Engineer: What surface does this antibody Fv cover on its target, Integrator complex subunit 8-like protein from Dictyostelium discoideum?

Target: MNKIFGVKIDSQQKKRQQSNKNLTVFNNGRYLIYIGDIHFDRKFHREALRYYLLGCGLETAFYSDPVKTSVTNSKYLTFLSRRIFDCFYFLRAPMQAIVVSQFFGNLNQTCLVSFKIIQEEYYQLDTNYFQYIWELPLLEILLTTFTKQKDLKKIYLINQIISNPIINENNHPDIRKNFIKNTKHNFWKAISSNYLLQ

Starting binder: VH: QVQLQESGPGLVRPSQTLSLTCTVSGYSISSRYYWSWVRQPPGRGLEWIGYIYYRGSTYYNPSLKSRVTMLRDTSKNQFSLRLSSVTAADTAVYYCAREYDYLSDAFDIWGQGSLVTVSS VL: DIQMTQSPSSLSASVGDRVTITCRASQSISDYLNWYQQKPGKAPKLLIYAASSLQSGVPSRFSGSGSGTDFTFTISSLQPEDIATYYCQQSYSTPYTFGQGTKVEIK

Computed backbone of the complex, before any changes:
């Protein structure tokens, strides 16, 4: 589970007085992200990912909890998204990396890094994560690639997403924006189930 | 770096059409973002008019929808506002602004504003 | 439409004072609340987005907090250059709506 996470790993673990302070530091998502950085620098990408996901959850309501009064810092989340992207890339989870690239805050960069992954890994992209793509240029890249490769199943799946009235650019903006908010939240739930809790 | 500049007539007669153009420099309006118009009557608050999306779709404030049209000219990197059947109530400073979805849909860049007076 | 109500409509304070402005939404808007500064004759300038996130280049004396319906904007130590009208704005749903503004002056 996350017993190793047991917050009390530094030198102050020896003092009984610090349990509340350790819990405050432990519940401080930025401290968890710092631990993730240590693991990342040592190339322990699975452990880095666990700490990043937990820290992000504590700091941001994991991408889109609209009712939570968390410390929401979208610039901080954008920075962290590049580290999470790298973790997924090194763990050979390319479709998850593509989804995370949408959080970079720079659509040109999102498309650049994702295009490279799509060209290299198109044949093994996990279709369970296609539903988490909300950037239309990225859907177009996927569709073009699968069309060129004649992958009829993946073409069908991407076309269902593109043709869905929910993300149609001619729809009311609230429909599309609410879809994006829910999609971010659902993605976090999926990756937490697969990478944090397992 | 990215700059927005409004242009158009400063005086419009009642019942005529108000037309404004926003010229964007430093970034292509077809690359990303929502490109909005916001107005402010003299001495009063701000009212969002609508946007044109980087892919060309539009959405207008329901309070103005029947009178508003927004278009773009991507070759000139411009987007425009037309407001028909104007009255004195439409006298305002009109701003173009960029809406950035990664900043919680805030308006992060604004033009200088253009005063349009509706008078006989 | 979501109505945004600011309080107070105007205030006067001395240089160095802590200034607090509140904004209330007619329904929950989560943290989709942004704060703008508008100096006379100028366009609005984004200070804070997502209730509490400071825009790049904005001095750290500006801060925001809140979620749901009640939001607070604070200037920790008022400076002479902070004379302006401040607006809250919800970006939760269209049409986007602004508060009526709070005019801040130096005593």
């Amino acid at each position: 589970m996350n017993k190793i996470f047991g917050v009390k790993i530094d030198s102050q673990q020896k003092k009984r007085q610090q349990s509340n302070k350790n819990l405050t530091v432990f519940n401080n998502g930025r401290y968890l992200i710092y631990i993730g950085d240590i693991h990342f620098d040592r190339k322990f990408h699975r452990e880095a990912l666990r700490y990043y996901l937990l820290g992000c959850g504590l700091e941001t309501a994991f991408y889109s909890d609209p009712v939570k009064t968390s410390v929401t810092n979208s610039k901080y989340l954008t920075f962290l998204s590049r580290r999470i992207f790298d973790c997924f890339y090194f763990l050979r989870a390319p479709m998850q990396a593509i989804v995370v690239s949408q959080f970079f805050g720079n659509l040109n960069q999102t498309c650049l890094v994702s295009f490279k992954i799509i060209q290299e890994e198109y044949y093994q992209l996990d279709t369970n994560y296609f539903q988490y793509i909300w950037e239309l240029p990225l859907l177009e890249i996927l569709l073009t690639t699968f069309t060129k490769q004649k992958d009829l199943k993946k073409i069908y799946l991407i076309n269902q997403i593109i043709s869905n009235p929910i993300i149609n650019e001619n729809n009311h903006p609230d429909i599309r924006k609410n879809f994006i908010k829910n999609t971010k939240h659902n993605f976090w739930k999926a990756i937490s189930s697969n990478y944090l809790l397992q | 770096q990215v700059q927005l500049q409004e242009s158009g007539p400063g005086l419009v007669r009642p019942s005529q059409t108000l037309s404004l153009t926003c010229t964007v420099s430093g970034y292509s309006i077809s690359s990303r973002y929502y490109w909005s118009w916001v107005r402010q009557p003299p001495g009063r608050g701000l009212e969002w008019i609508g946007y044109i999306y980087y892919r060309g779709s539009t959405y207008y404030n329901p309070s103005l929808k029947s009178r508003v049209t927004m278009l773009r000219d991507t070759s000139k990197n411009q987007f425009s506002l037309r407001l028909s059947s104007v009255t004195a109530a439409d006298t305002a400073v009109y701003y173009c602004a960029r809406e950035y979805d990664y900043l919680s849909d805030a308006f992060d860049i604004w033009g200088q504003g253009s005063l349009v007076t509706v008078s006989s | 439409d979501i109505q945004m109500t600011q309080s107070p409509s105007s205030l006067s304070a001395s240089v160095g004072d802590r200034v607090t402005i509140t904004c209330r939404a007619s329904q929950s808007i989560s943290d989709y609340l942004n704060w703008y500064q508008q100096k006379p004759g100028k366009a609005p300038k984004l200070l804070i987005y997502a209730a509490s996130s400071l825009q790049s280049g904005v001095p750290s004396r500006f801060s925001g907090s809140g979620s749901g319906t009640d939001f607070t904007f604070t200037i920790s130590s008022l400076q002479p250059e902070d004379i302006a009208t401040y607006y809250c704005q919800q970006s939760y749903s269209t049409p986007y709506t602004f508060g009526q503004g709070t005019k801040v002056e130096i005593k």

Analyst: The modelled site spans several helices and their neighbouring loops. All structures and binding outcomes here are computed, with no experiment behind them. H: and L: mark the binder's heavy and light chains, target residues have no prefix, and numbering is sequential along each chain.

Engineer: The first trial changes H:Leu103 to Trp in CDR-H3. Does it outperform the start?

Analyst: Yes, it is predicted to bind far better, and it becomes the baseline. The start has no reliable pose, whereas H:Trp103 rests against Asn73, Ser74, Thr78 and Gly105. Its broad ring plausibly covers these small residues better than a branched leucine can.

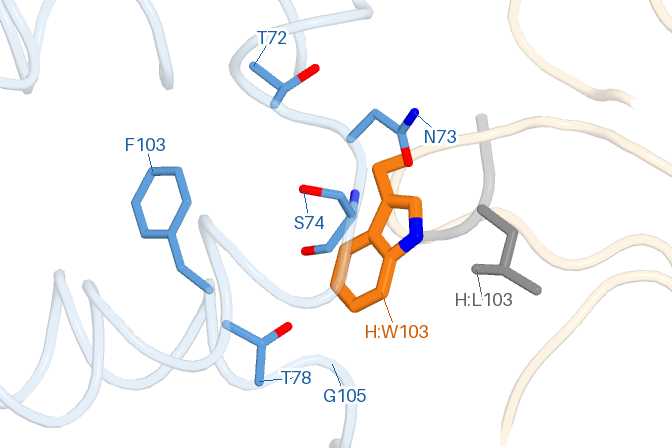
H:Leu103 to Trp, with the old side chain gray, the new one orange, and target residues including Asn73, Ser74, Thr78 and Gly105 blue. Dashes in these pictures mark polar contacts in a single prediction; the text goes by what most predictions agree on, which may be fewer bonds.

Engineer: Would L:Ser30 to Tyr, L:Ser53 to Asp and L:Tyr92 to Trp, one in each light-chain CDR, make binding weaker or stronger?

Analyst: Probably neither; predicted binding is roughly equal, so the baseline stays. None of the old residues makes steady contact. Now L:Tyr30 meets Pro66 and Thr69, L:Asp53 forms salt bridges with Lys3 and Lys8, and L:Trp92 meets Lys68, Thr69 and Lys181. Losses in CDR-H2, including H:Tyr51's hydrogen bond to Arg176, may offset this.

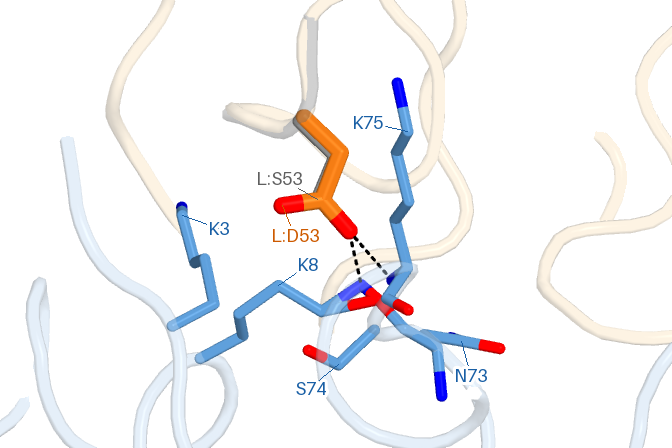
L:Ser53 to Asp near Lys3, Lys8 and Lys75, with the old binder overlaid on the new pose.

Engineer: Suppose I claim that H:Tyr51 to Val in CDR-H2, with L:Tyr49 to Leu in the framework, improves binding. Do you agree?

Analyst: I disagree; predicted binding is far worse. In the baseline, H:Tyr51 lies against Pro173 and hydrogen-bonds to Arg176, while L:Tyr49 grazes Asn73 and Ser74. The variant has no dependable pose. Aromatic rings pack well against proline, so that loss may matter, but either edit could be responsible.

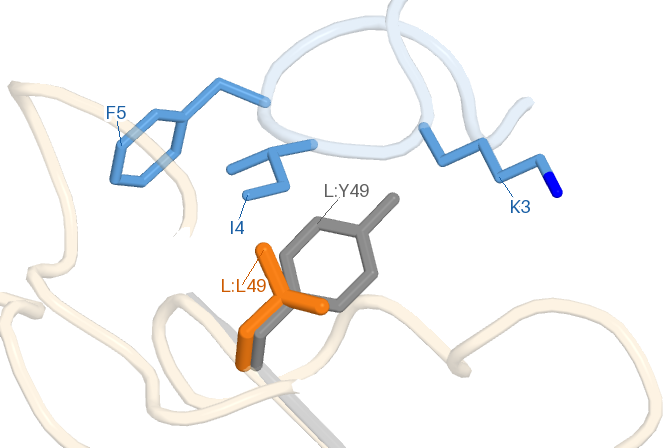
L:Tyr49 to Leu with Lys3, Ile4 and Phe5, the old binder overlaid on the new pose.

Engineer: Assume H:Trp103 to Phe, L:Ser30 to Tyr and L:Ser53 to Asp. Is binding predicted to drop?

Analyst: No, it is predicted to stay level, and the baseline stands. H:Phe103 keeps tryptophan's contacts with Asn73, Ser74 and Thr78 and trades Gly105 for Lys75, suggesting a smaller ring can serve. Unlike the serines, L:Tyr30 reaches Pro66 and Val67, and L:Asp53 brushes Ser74 and Lys75.

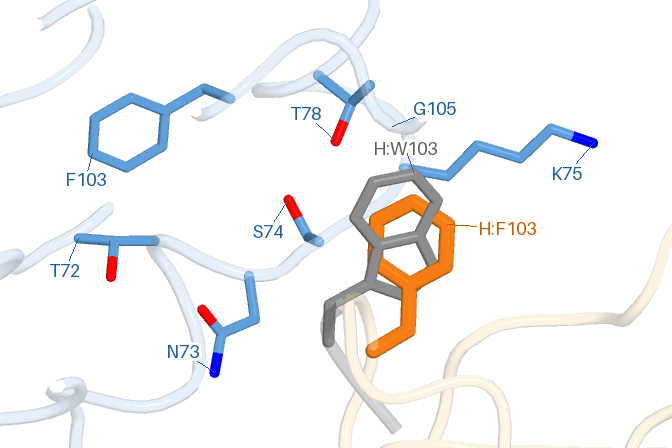
H:Trp103 to Phe beside Asn73, Ser74, Lys75 and Thr78.

Engineer: Does H:Ser57 to Asn in CDR-H2, with L:Ser53 to Asp, outperform the baseline?

Analyst: No, the prediction is that it probably underperforms. H:Asn57 keeps serine's hydrogen bond to the Glu169 backbone but loses Asn170, and L:Asp53 gains only glancing contact. H:Tyr53, H:Tyr54 and H:Trp103 each lose some packing, which may outweigh new hydrogen bonds from CDR-H3.

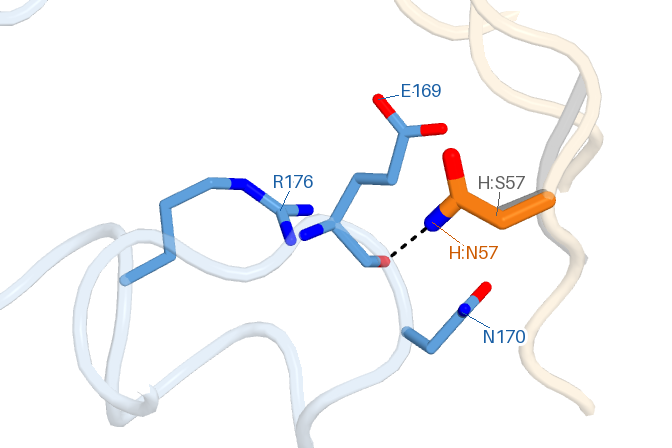
H:Ser57 to Asn beside Glu169, Asn170 and Arg176.

Engineer: Would H:Ser30 to Arg in CDR-H1, with L:Ser53 to Asp, weaken or strengthen binding?

Analyst: Most likely strengthen it slightly, by the prediction, and both edits enter the baseline. The contacts don't explain why. Neither serine nor arginine at H:30 holds the target, L:Asp53 only skims Asn73, and some contacts elsewhere disappear.

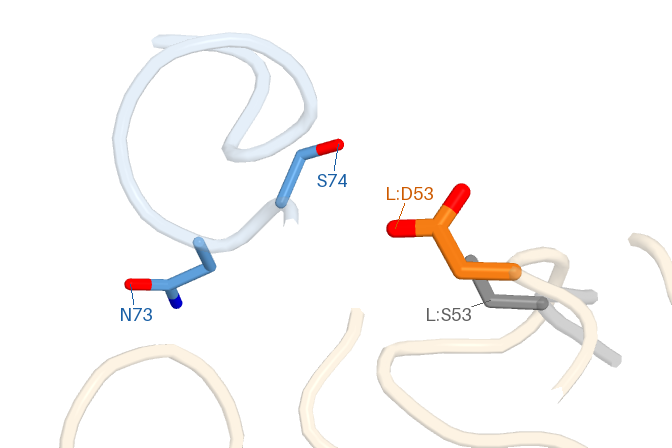
L:Ser53 to Asp beside Asn73 and Ser74.

Engineer: My claim is that H:Tyr34 to Trp, H:Tyr51 to Leu and H:Asp105 to Ala, one in each heavy-chain CDR, make a better binder. Agreed?

Analyst: No; it is predicted to bind far worse. In the baseline, H:Tyr34 presses against Lys177, H:Asp105 forms a salt bridge with that lysine, and H:Tyr51 covers Pro173. No convincing pose remains. Lost charge pairing, crowding by tryptophan or the missing ring at Pro173 could each contribute.

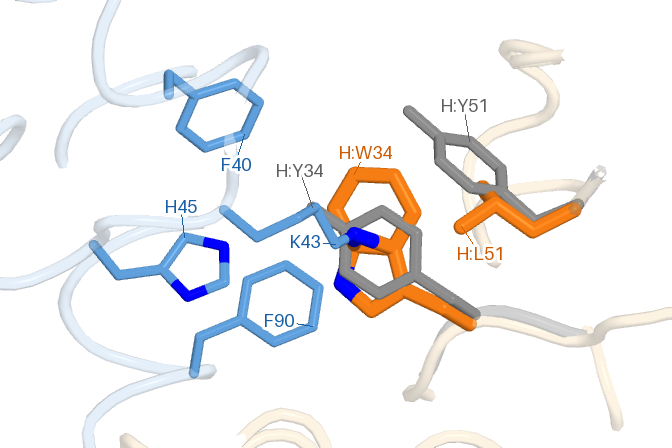
H:Tyr34 to Trp and H:Tyr51 to Leu with Phe40, Lys43, His45 and Phe90, the old binder overlaid on the new pose.

Engineer: Assume H:Arg30 to Ser, H:Asp105 to Glu and L:Tyr92 to Trp. Does binding drop?

Analyst: Yes, it is predicted to drop. H:30 stays out of contact, H:Glu105 keeps the Lys177 salt bridge, and L:Trp92 firms up a faint contact with Lys181. The longer acid may shift CDR-H3, where H:Tyr102 loses its bond to the Asn106 backbone and H:Trp103 leaves Asn73, but the trial doesn't isolate it.

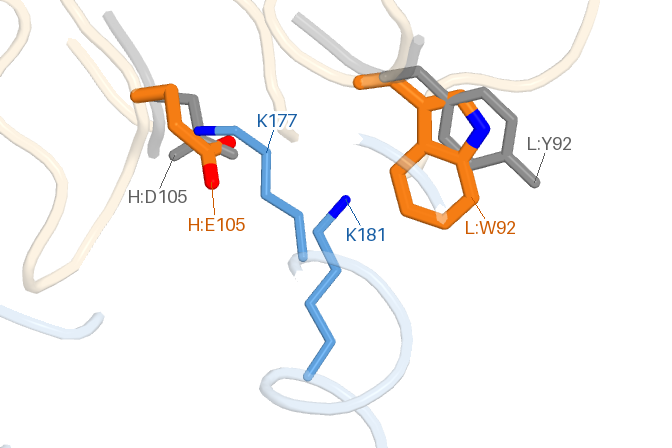
H:Asp105 to Glu and L:Tyr92 to Trp beside Lys177 and Lys181.

Engineer: Does H:Asp101 to Leu in CDR-H3, again with H:Arg30 to Ser and L:Tyr92 to Trp, outperform the baseline?

Analyst: No, it is predicted to underperform by a wide margin, with no trustworthy pose. The old contacts explain little: H:Asp101 only grazes Lys177, L:Tyr92 grazes Lys181, and H:Arg30 holds nothing. Perhaps the aspartate supports the loop's shape or complements the nearby positive charge.

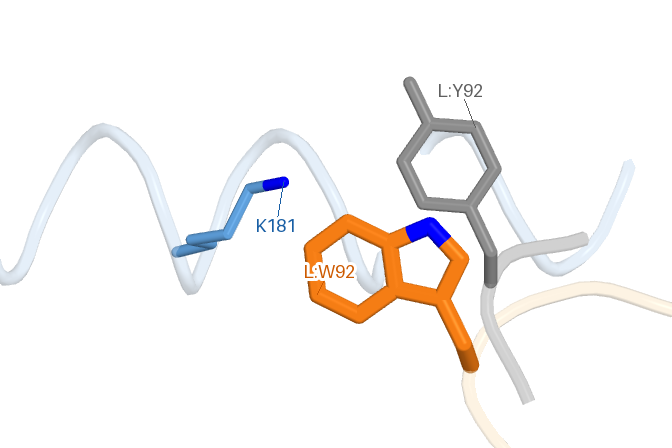
L:Tyr92 to Trp with Lys181.

Engineer: Would H:Ser104 to Gly in CDR-H3, with H:Arg30 to Ser and L:Tyr92 to Trp, give weaker or stronger binding?

Analyst: Stronger, the prediction says, and all three edits join the baseline. Where serine has no steady contact, H:Gly104 hydrogen-bonds to Asn73 through its backbone. L:Trp92 packs against Lys181 and bonds to it through its own backbone, while H:30 remains free. L:Asp31 and L:Tyr32 also engage Asn73. The other two edits appear in both preceding trials, so glycine's flexibility may be the difference, though it is never tried alone.

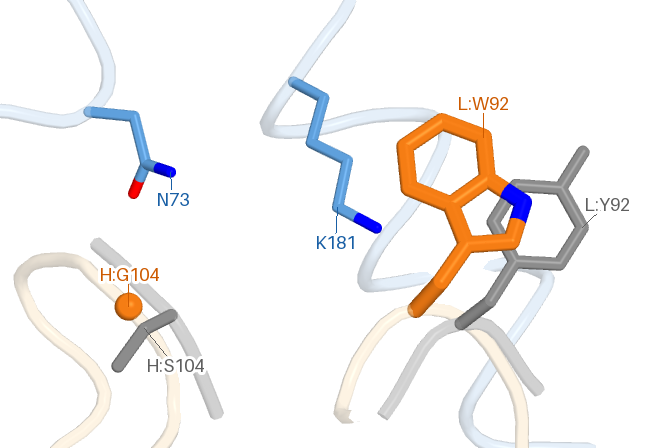
L:Tyr92 to Trp and H:Ser104 to Gly beside Lys181 and Asn73.

Engineer: I claim that H:Trp103 to Tyr, L:Ser30 to Val and L:Asp53 to Asn improve binding. Agree or disagree?

Analyst: Agree; predicted binding is slightly better, making this the baseline. H:Tyr103 retains Asn73, Ser74 and Lys75 but gives up Thr78 and Gly105. L:Val30 turns a faint touch on Pro66 into nonpolar packing, and L:Asn53 stays peripheral. L:Tyr49 and L:Ser56 gain hydrogen bonds to Lys75. No single edit can take the credit.

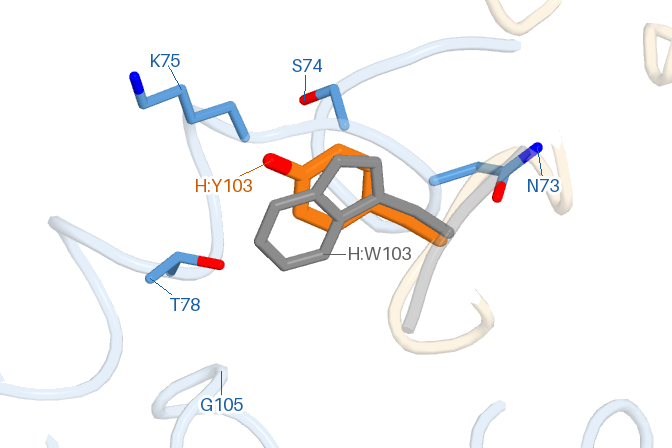
H:Trp103 to Tyr with Asn73, Ser74, Lys75, Thr78 and Gly105.

Engineer: Assume L:Tyr49 to Asn alone. Is binding expected to fall?

Analyst: No, it is expected to stay level, and the baseline keeps tyrosine. Asparagine loses the packing against Ser74 and the bond to the Lys75 backbone. Those contacts seem dispensable, perhaps because H:Tyr103 picks up Thr78 and L:Val30 picks up Thr69 and Ser70.

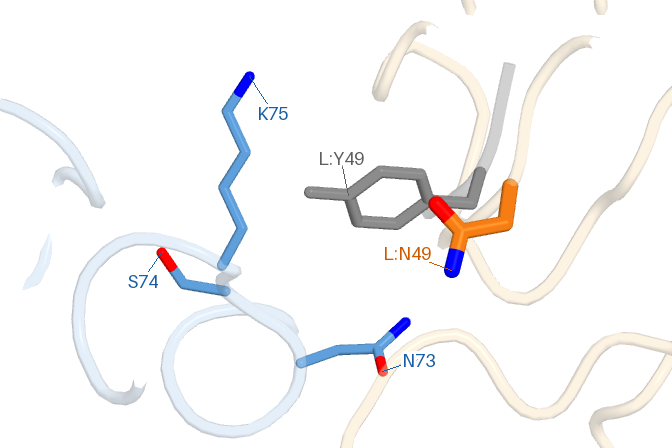
L:Tyr49 to Asn with Asn73, Ser74 and Lys75.

Engineer: Does L:Tyr32 to Gln in CDR-L1, with L:Ala50 to Leu in CDR-L2, outperform the baseline?

Analyst: No, its predicted binding is far worse. L:Tyr32 spans Asn73 and Lys181, and L:Ala50 just reaches Asn73. Glutamine hydrogen-bonds to Thr69 and Lys181, leucine lies against Thr69 and Ser70, and H:Tyr102 loses contacts along Gly105 to Leu107. Removing the ring or adding bulk nearby may reseat the binder.

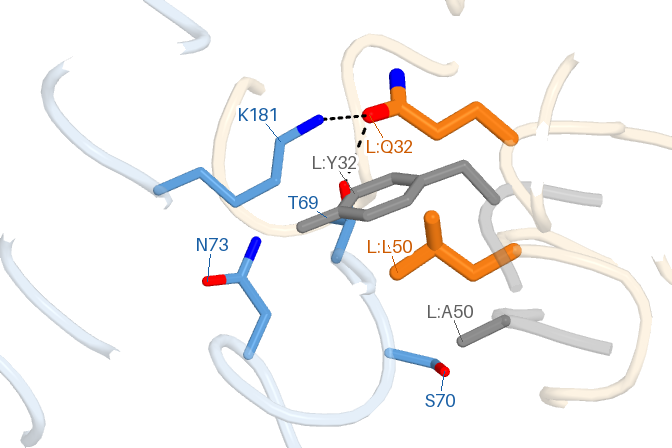
L:Tyr32 to Gln and L:Ala50 to Leu with Thr69, Ser70, Asn73 and Lys181.

Engineer: Would H:Ser30 to Arg with L:Asn53 to Asp make binding weaker or stronger?

Analyst: Probably neither; the predictions are roughly equal and the baseline holds. H:30 again has no steady partner. L:Asp53 leans on Lys75, where asparagine only brushes Asn73 and Ser74, but L:Tyr49 and L:Ser56 lose their bonds to that lysine, possibly an even trade.

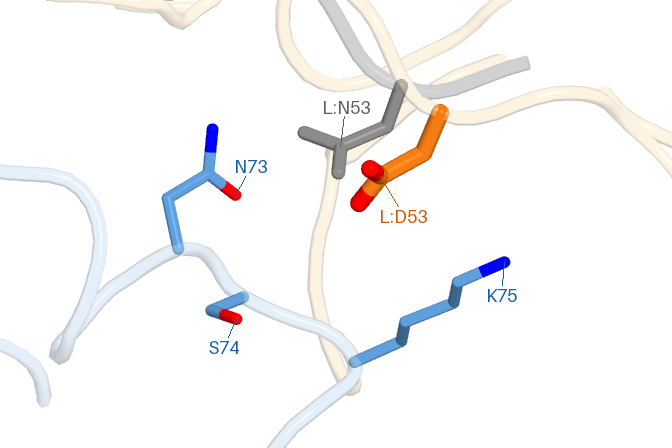
L:Asn53 to Asp with Asn73, Ser74 and Lys75.

Engineer: Say I claim that H:Ser31 to Tyr in CDR-H1, H:Gly104 to Ser and L:Val30 to Ser make a better binder. Do you agree?

Analyst: I disagree; it is predicted to bind worse. H:Tyr31, like serine, only skims the Leu107 area. H:Ser104 loses the backbone bond to Asn73, and L:Tyr32 leaves that residue too. L:Ser30 swaps packing against Pro66 for a bond to its backbone. This fits a role for glycine, without separating the edits.

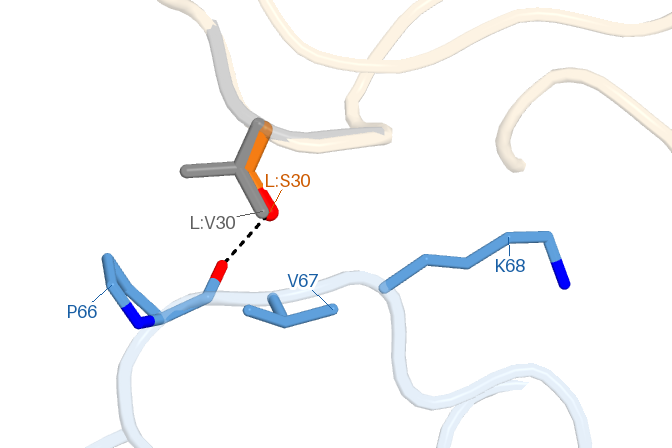
L:Val30 to Ser beside Pro66, Val67 and Lys68.

Engineer: Which design is best overall?

Analyst: The one carrying H:Tyr103, H:Gly104, L:Val30, L:Asn53 and L:Trp92. It has a confidently modelled interface and is predicted to bind far better than the start.

Its sequence: VH: QVQLQESGPGLVRPSQTLSLTCTVSGYSISSRYYWSWVRQPPGRGLEWIGYIYYRGSTYYNPSLKSRVTMLRDTSKNQFSLRLSSVTAADTAVYYCAREYDYYGDAFDIWGQGSLVTVSS VL: DIQMTQSPSSLSASVGDRVTITCRASQSIVDYLNWYQQKPGKAPKLLIYAASNLQSGVPSRFSGSGSGTDFTFTISSLQPEDIATYYCQQSWSTPYTFGQGTKVEIK

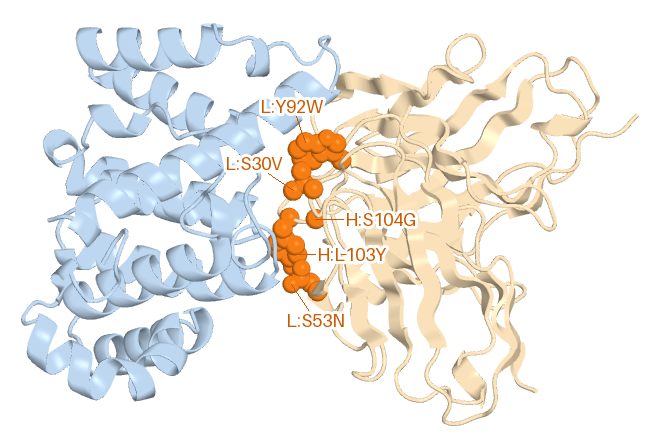
The whole final complex, with the target pale blue, the binder pale orange and side chains that differ from the start as orange spheres.

Engineer: What does this target want from a binder?

Analyst: The predictions favor an aromatic ring at H:103 against Asn73 and Ser74, the only gain traced to a single edit. In combination, they favor glycine at H:104 near Asn73, valine at L:30 against Pro66, and tryptophan at L:92 against Lys181.

They also favor keeping H:Tyr51 over Pro173, H:Tyr34 and the short acid H:Asp105 at Lys177, and L:Tyr32 across Asn73 and Lys181. Unedited residues carry much of the remaining modelled interface: H:Arg32 pairs with Glu135, H:Arg55 with Glu140 and Glu169, and H:Glu99 with Lys177, while H:Tyr102 lies along Gly105 to Leu107.

Combined edits argue against aliphatic residues at H:51, replacing H:Asp101 or H:Asp105, and removing the L:Tyr32 ring while enlarging L:Ala50. Extra contacts at the rim, even salt bridges, do not reliably improve predicted binding.